A small protein surface that mixes acidic and basic side chains with exposed nonpolar ones poses a problem of compensation. Covering the nonpolar groups is generally rewarded, but any polar group stripped of water along the way needs a new partner. Here that surface belongs to a lipoyl-binding domain-containing protein from Corynebacterium, and the binder is an antibody Fv. All structures and binding outcomes are predictions, with no measurements behind them.

Target sequence: MDIFAPFAGHVRFEVVDGQSVAAGEHLAVVEAVKIEAPVAAPGPGVVRRDAAENFSAVAGGDLLLHLDELPDTRDRTGGAEL

Starting Fv, numbered sequentially along each chain: VH: QVQLQESGPGLVKPSETLSLTCTVSGFSVSSYFLHWVRQAPGKGLEWLGVIKVGEPTLYNTPFTSRLTISVDTSKNQFSLKLSSVTAADTAVYYCARSRNDAFDHWGQGTLVTVSS VL: EIVLTQSPDFQSVTPKEKVTITCRASQSAKLEVHWYQQKPDQSPKLLIKHASVLESGIPSRFSGSGSGTDFTLTINSLEAEDAATYYCQQSFELPLTFGQGTKLEIK

Predicted structure:
């Protein structure tokens, strides 16, 4: 799935390429004048940060990174997860 | 093959402007963040600033009033001008490319001496 | 501004021994710390990016670890060619900053 900037600003990534994340884990922060917004993983997955670099200018709706989805086993087993 | 090469005068008089050019091959200057970093003799590394075509140029705070970084896409070059130099600006100057947040390729460096 | 403090400043080391260099950040840099080797009269060379990812073409005796404020570069079985100055660098916050360097000499 594709992960997009919520508004215009500068991005700081909190994850590296190939990193596994859980749902809700912060992937990046988009920083505008006096406002920072974390960008969280909508589900578990593996990060792909292609050539994206810290401090890049972004517009709202710009692609930040891809998340290669993993099965969300919490819905099936009631939360016994690795 | 990715290469960066600094060029410019090795001697600059105090109060004058230090001017360097980085000639790039194996990639386009318009595709990457491009940096200047310096190293005073026997000292550590100091980041000066960064340029990316289409984005604001960013400078390290002490240099904001006297440093200009620019790009010439037609020559595949980017440049540094540092005005009002003193002996404290004597250093080896490196151009560098960043990729995945790290400086993955550096020029060979050029020594600039500020002396009367 | 994130200040990086390396330890030690200088170390004289016997070949084939394990060497550990530390880098401490004044505030969290997350995983955005990178390591460089600089030999005399040469430009820096990237060794490790993002704390632990070995750059292509770098010998496997080099490794990195850490996150947040504490980072380590390790050289397993030091070789004579590893005599150099090593720098950590952070890219989490502007301005980009380097540690003061650690000089390794070979006995």

In trial 1, the swap is heavy-chain F33M, in CDR-H1, where Phe33 rests against target Glu53 and Ser56. Predicted binding is much stronger, and this becomes the working design. Met33 touches the same residues, while the backbone of heavy-chain Arg99 loses its hydrogen bond to target Glu53. A flexible side chain may fit better than a rigid ring, but the contacts do not explain so large a gain.

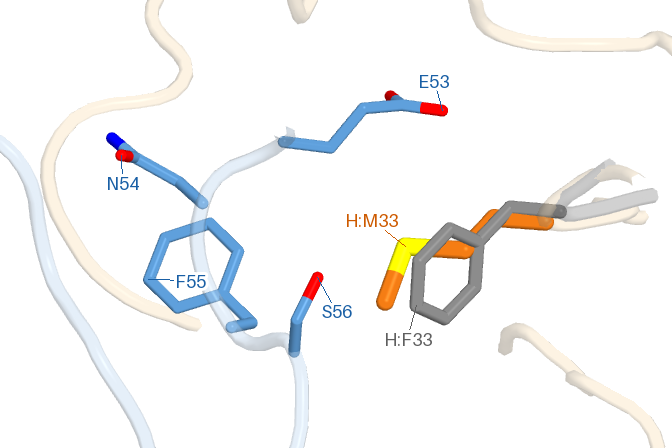
Heavy-chain F33M, with the old side chain in gray, the new in orange, and target residues including Glu53 and Ser56 in blue. These views use one predicted model apiece and draw its polar contacts as dashes; a bond that most other predictions lack is treated as absent in the text.

Trial 2 pairs heavy-chain S98R with light-chain K30G. Ser98, in CDR-H3, hydrogen-bonds to target Glu53, and Lys30, in CDR-L1, grazes target Glu14. The variant ranks far lower and cannot be placed reliably on the target. Arginine may be too bulky here despite the nearby acid, although the lost lysine could also matter.

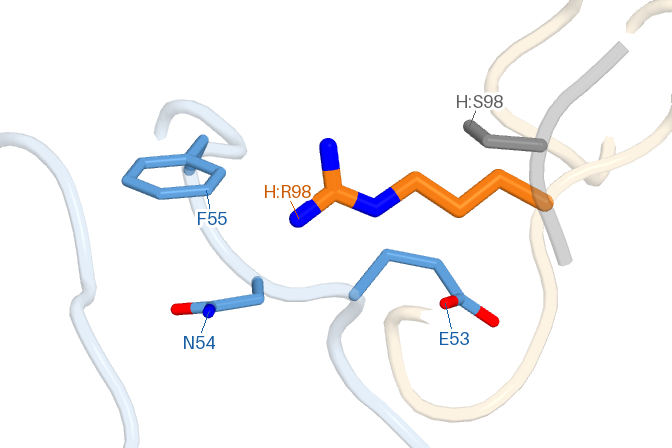
Heavy-chain S98R with target Glu53, Asn54 and Phe55.

Trial 3 combines heavy-chain N100S and light-chain F92W. Asn100, in CDR-H3, brushes target Asp50, Ala51 and Glu53; Phe92, in CDR-L3, lies against target Arg12 and Glu14. Predicted binding is reduced. Ser100 remains peripheral, Trp92 keeps the packing and adds a backbone hydrogen bond to target Arg12, and light-chain Lys30 forms a salt bridge with target Glu14. These added contacts leave the decline unexplained.

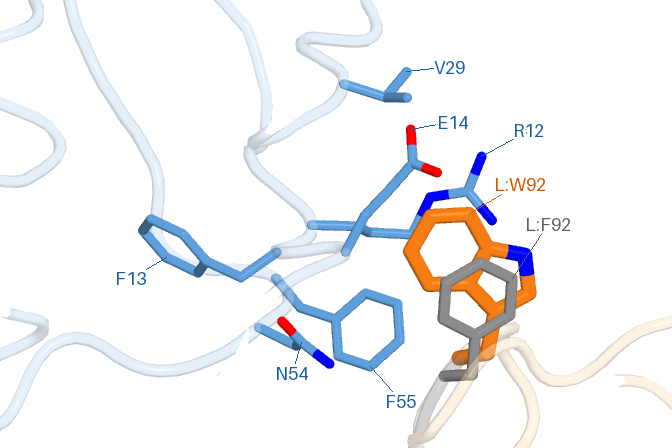
Light-chain F92W with target Arg12, Phe13 and Glu14.

Trial 4 makes light-chain F92Y alone, adding a hydroxyl to the ring beside target Arg12 and Glu14. Predicted binding is essentially unchanged, and the swap is not kept. Tyr92 retains the packing and hydrogen-bonds to target Glu14, which again pairs with light-chain Lys30. The new bonds may only repay the cost of displacing water.

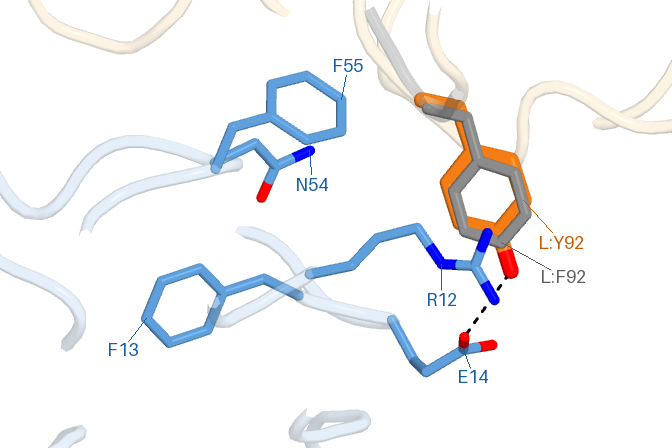
Light-chain F92Y with target Arg12 and Glu14.

In trial 5, heavy-chain M33L and S98R replace the methionine against target Glu53 and Ser56 and the serine bonded to Glu53. The pair is computed to be strongly unfavorable, and no dependable binding geometry emerges. Arg98 is shared with trial 2, making it the likelier cause, but neither trial isolates it.

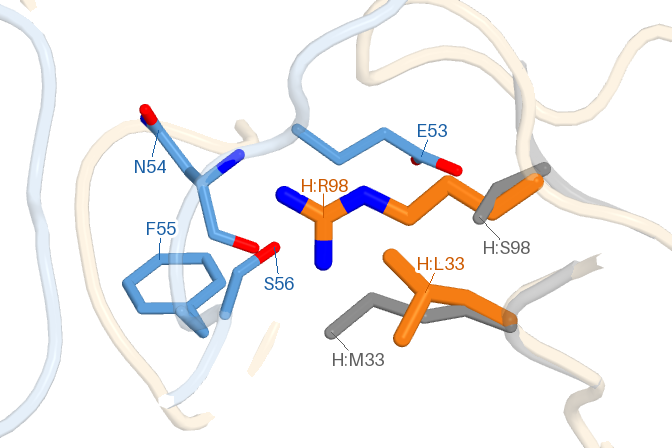
Heavy-chain M33L and S98R, laid onto the earlier design's pose, with target Glu53 and Ser56.

Trial 6 introduces heavy-chain N100I, where asparagine only skims the target, and light-chain F92K, where the ring covers target Arg12 and Glu14. Predicted binding is much weaker. Ile100 meets target Arg49, which loses its salt bridge to light-chain Glu32, and heavy-chain Ser98 and Asp101 lose hydrogen bonds. Lys92 pairs with target Glu14 but sits near the positive Arg12. Both repulsion and disturbed polar contacts plausibly contribute.

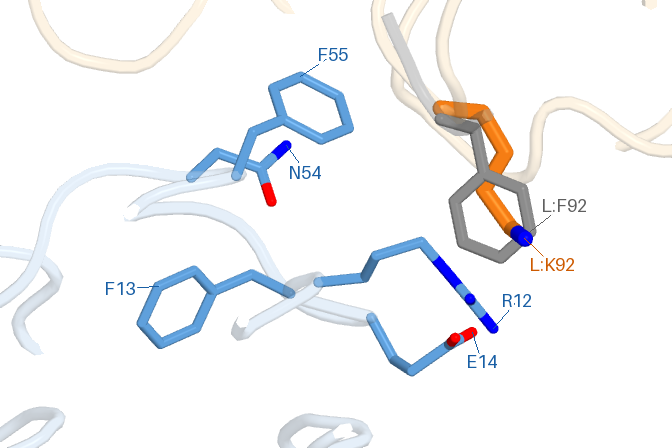
Light-chain F92K with target Arg12 and Glu14.

Trial 7 makes heavy-chain L58Y and S98G. Leu58, in CDR-H2, lightly touches target Phe55, while Ser98 bonds to target Glu53. This variant ranks lower. Tyr58 hydrogen-bonds to target His10, and the backbone of heavy-chain Asn100 bonds to target Glu53, which Gly98 scarcely reaches. Glycine may loosen the loop, though the tyrosine could share responsibility.

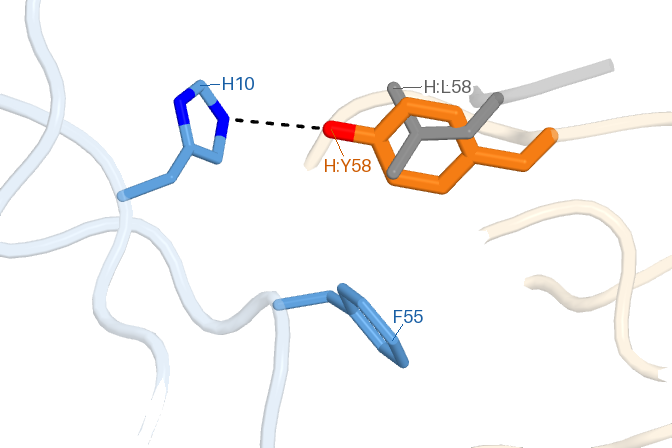
Heavy-chain L58Y with target His10 and Phe55.

Trial 8, heavy-chain S98T, adds a methyl group to the side chain bonded to target Glu53. The ranking hardly moves, so serine stays. Thr98 keeps the hydrogen bond, and heavy-chain Met33 shifts its packing from target Glu53 to Phe55. Either small hydroxyl-bearing residue seems to fit.

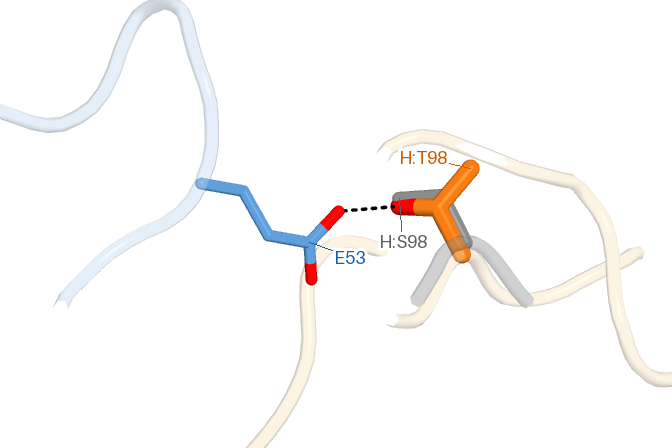
Heavy-chain S98T with target Glu53.

Trial 9 alters CDR-L1 through light-chain L31R and E32F. Leu31 touches target Val16, and Glu32 forms a salt bridge with target Arg49. Predicted binding is improved, and both swaps join the working design. Arg31 lies along target Val16 and Gln19, while Phe32 spreads over target Phe13, Glu14, Val15, Val16 and Asn54. Light-chain Lys30 also pairs with target Glu14. Broad burial probably outweighs the lost salt bridge, although the two swaps' contributions cannot be separated.

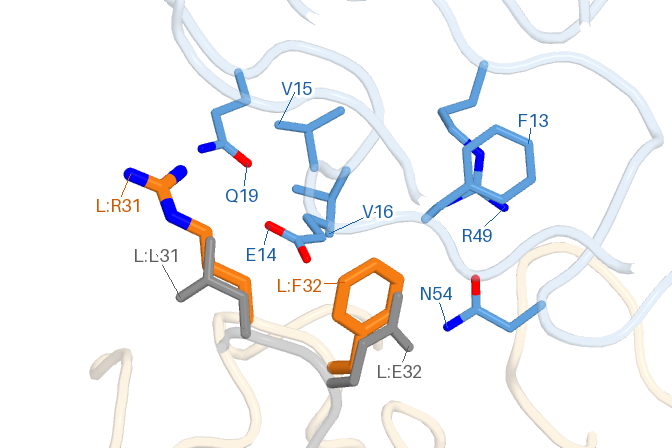
Light-chain L31R and E32F with target Phe13 through Val16, Gln19 and Arg49.

Trial 10 combines heavy-chain E55Y with light-chain F92V. Glu55, in CDR-H2, touches target Ala57 and hydrogen-bonds to its backbone; Phe92 covers target Arg12 and Glu14. The combination is computed to be unfavorable. Tyr55 rests on target Ser56 and Ala57 without that bond, Val92 merely grazes target Phe55, and CDR-H3 loses hydrogen bonds to target Glu53. Each swap gives up an interaction, so either could be responsible.

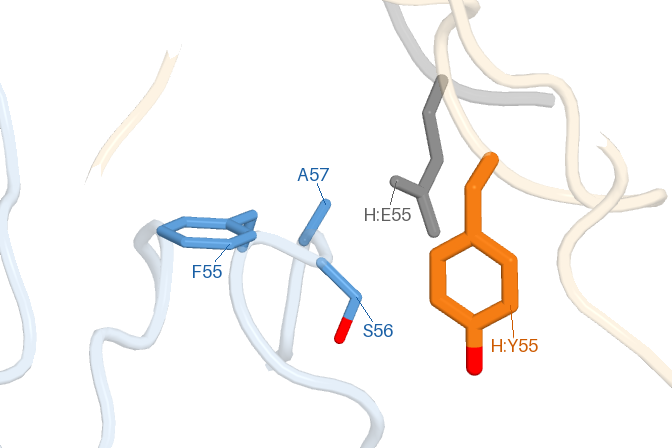
Heavy-chain E55Y with target Phe55, Ser56 and Ala57.

In trial 11, light-chain L96V shortens a CDR-L3 side chain that contacts target Phe55. Predicted binding is about the same, and leucine is retained. Val96 hardly reaches the ring, suggesting that this contact contributes little.

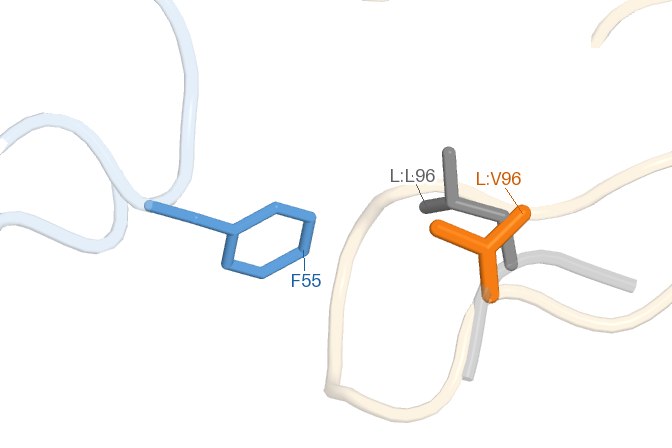
Light-chain L96V with target Phe55.

Trial 12 makes light-chain A29V and F92Y. Ala29, in CDR-L1, has no persistent target contact, while Phe92 lies against target Arg12 and Glu14. The variant ranks higher and becomes the working design. Tyr92 hydrogen-bonds to both of those residues, and Val29 still makes no steady contact. Heavy-chain Glu55 gains packing with target Ser56, while heavy-chain Ser98 and Asp101 lose hydrogen bonds. Since F92Y is neutral in trial 4, any benefit from it may depend on Val29 or the earlier CDR-L1 swaps; Val29 could also help by shaping its loop.

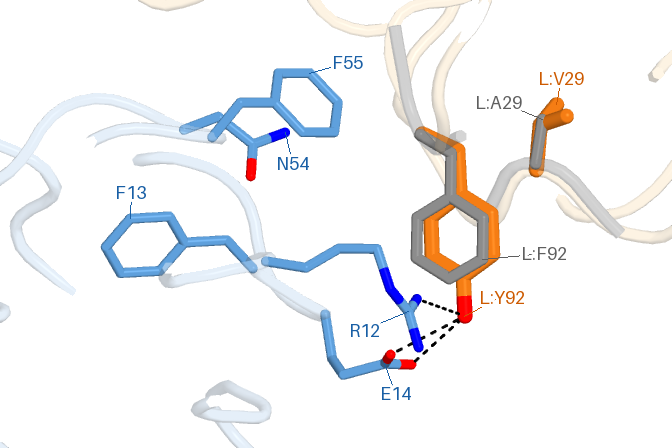
Light-chain A29V and F92Y with target Arg12 and Glu14.

Trial 13 pairs heavy-chain D101H with light-chain L94W. Asp101, in CDR-H3, forms a salt bridge with target Arg49 while sitting near the like-charged Glu53. Leu94, in CDR-L3, contacts target Phe55. Predicted binding is greatly reduced, and the complex is too uncertain for contacts to be assigned. Crowding by tryptophan is plausible, but histidine cannot be excluded as a cause.

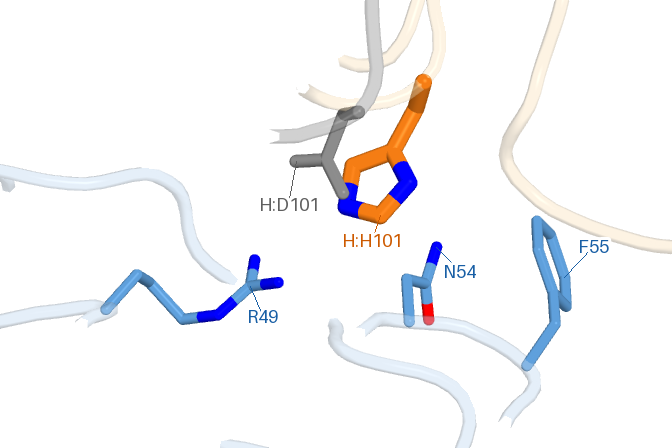
Heavy-chain D101H with target Arg49, Asn54 and Phe55.

Trial 14 introduces light-chain S91N and Y92I. Ser91 bonds through its backbone to target Asn54, and Tyr92 bonds to target Arg12 and Glu14. Predicted binding is weaker. Asn91 preserves the backbone bond, but Ile92 makes only glancing contacts, and light-chain Lys30 loses its salt bridge. Removing tyrosine is the likelier cause, consistent with the decline when valine occupies this position.

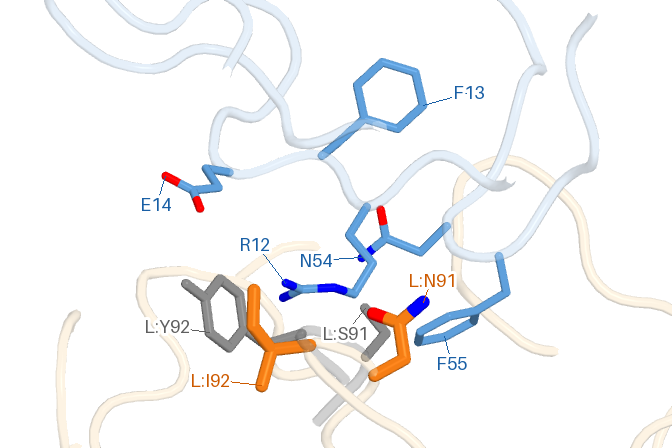
Light-chain S91N and Y92I with target Arg12, Glu14 and Asn54.

Trial 15 combines heavy-chain R99Y and light-chain F32K. Arg99, in CDR-H3, now has no lasting target contact, whereas Phe32 covers target Phe13 through Val16. The result ranks far lower. Tyr99 just brushes target Glu53. Lys32 keeps much of the packing and bonds to the backbone of target Phe13, but brings positive charge near target Arg49. That repulsion and the missing ring probably account for much of the loss.

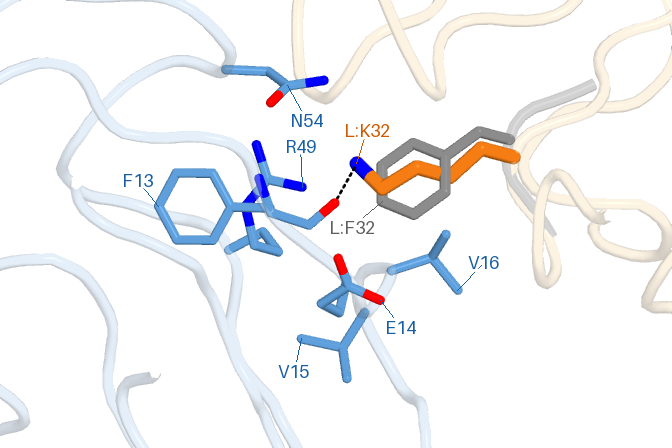
Light-chain F32K with target Phe13 through Val16 and Arg49.

In trial 16, heavy-chain D101Y replaces the aspartate that pairs with target Arg49 near Glu53. Predicted binding is effectively unchanged, and the swap is not kept. Tyr101 lies against target Asn54 and Phe55 and bonds to the Asn54 backbone. Heavy-chain Lys52 gains a salt bridge to target Glu53, while heavy-chain Glu55 and light-chain Leu96 lose contacts. Gains and losses appear to cancel. Because a ring is tolerated here, suspicion in trial 13 shifts toward L94W.

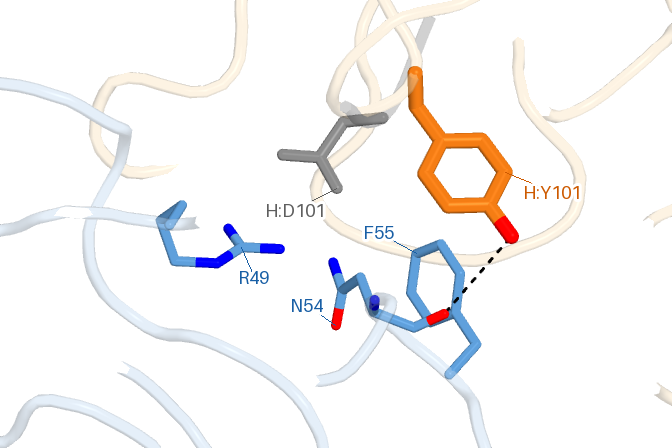
Heavy-chain D101Y with target Arg49, Asn54 and Phe55.

The best design overall comes from trial 12 and carries heavy-chain F33M with light-chain A29V, L31R, E32F and F92Y. It ranks far higher than the start, and its interface is modelled with confidence.

Its sequence: VH: QVQLQESGPGLVKPSETLSLTCTVSGFSVSSYMLHWVRQAPGKGLEWLGVIKVGEPTLYNTPFTSRLTISVDTSKNQFSLKLSSVTAADTAVYYCARSRNDAFDHWGQGTLVTVSS VL: EIVLTQSPDFQSVTPKEKVTITCRASQSVKRFVHWYQQKPDQSPKLLIKHASVLESGIPSRFSGSGSGTDFTLTINSLEAEDAATYYCQQSYELPLTFGQGTKLEIK

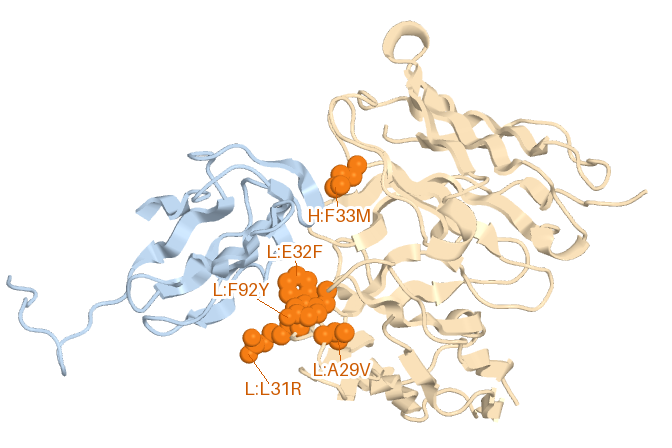
The whole final complex, with the target pale blue, the binder pale orange and side chains that differ from the start as orange spheres.

Against this target, the predictions favor light-chain phenylalanine at 32, covering target Phe13 through Val16, and tyrosine at 92, offering a neutral hydroxyl to the oppositely charged target Arg12 and Glu14. These come with light-chain Arg31 along target Val16 and Gln19, and with light-chain Val29; their support rests on paired swaps. Around them, light-chain Lys30 pairs with target Glu14, the light-chain Ser91 backbone bonds to target Asn54, and light-chain Leu94 meets target Phe55.

On the heavy chain, the predictions favor methionine over phenylalanine at 33, the clearest isolated gain, and serine or threonine at 98, though its hydrogen bond is dispensable. Heavy-chain Glu55 supplies a bond to the target backbone, and position 101 accepts aspartate or tyrosine. With the caution due to paired swaps, the predictions argue against arginine or glycine at heavy-chain 98, lysine at light-chain 32 or 92 beside the target's arginines, branched aliphatic residues at light-chain 92, and tryptophan at light-chain 92 or 94.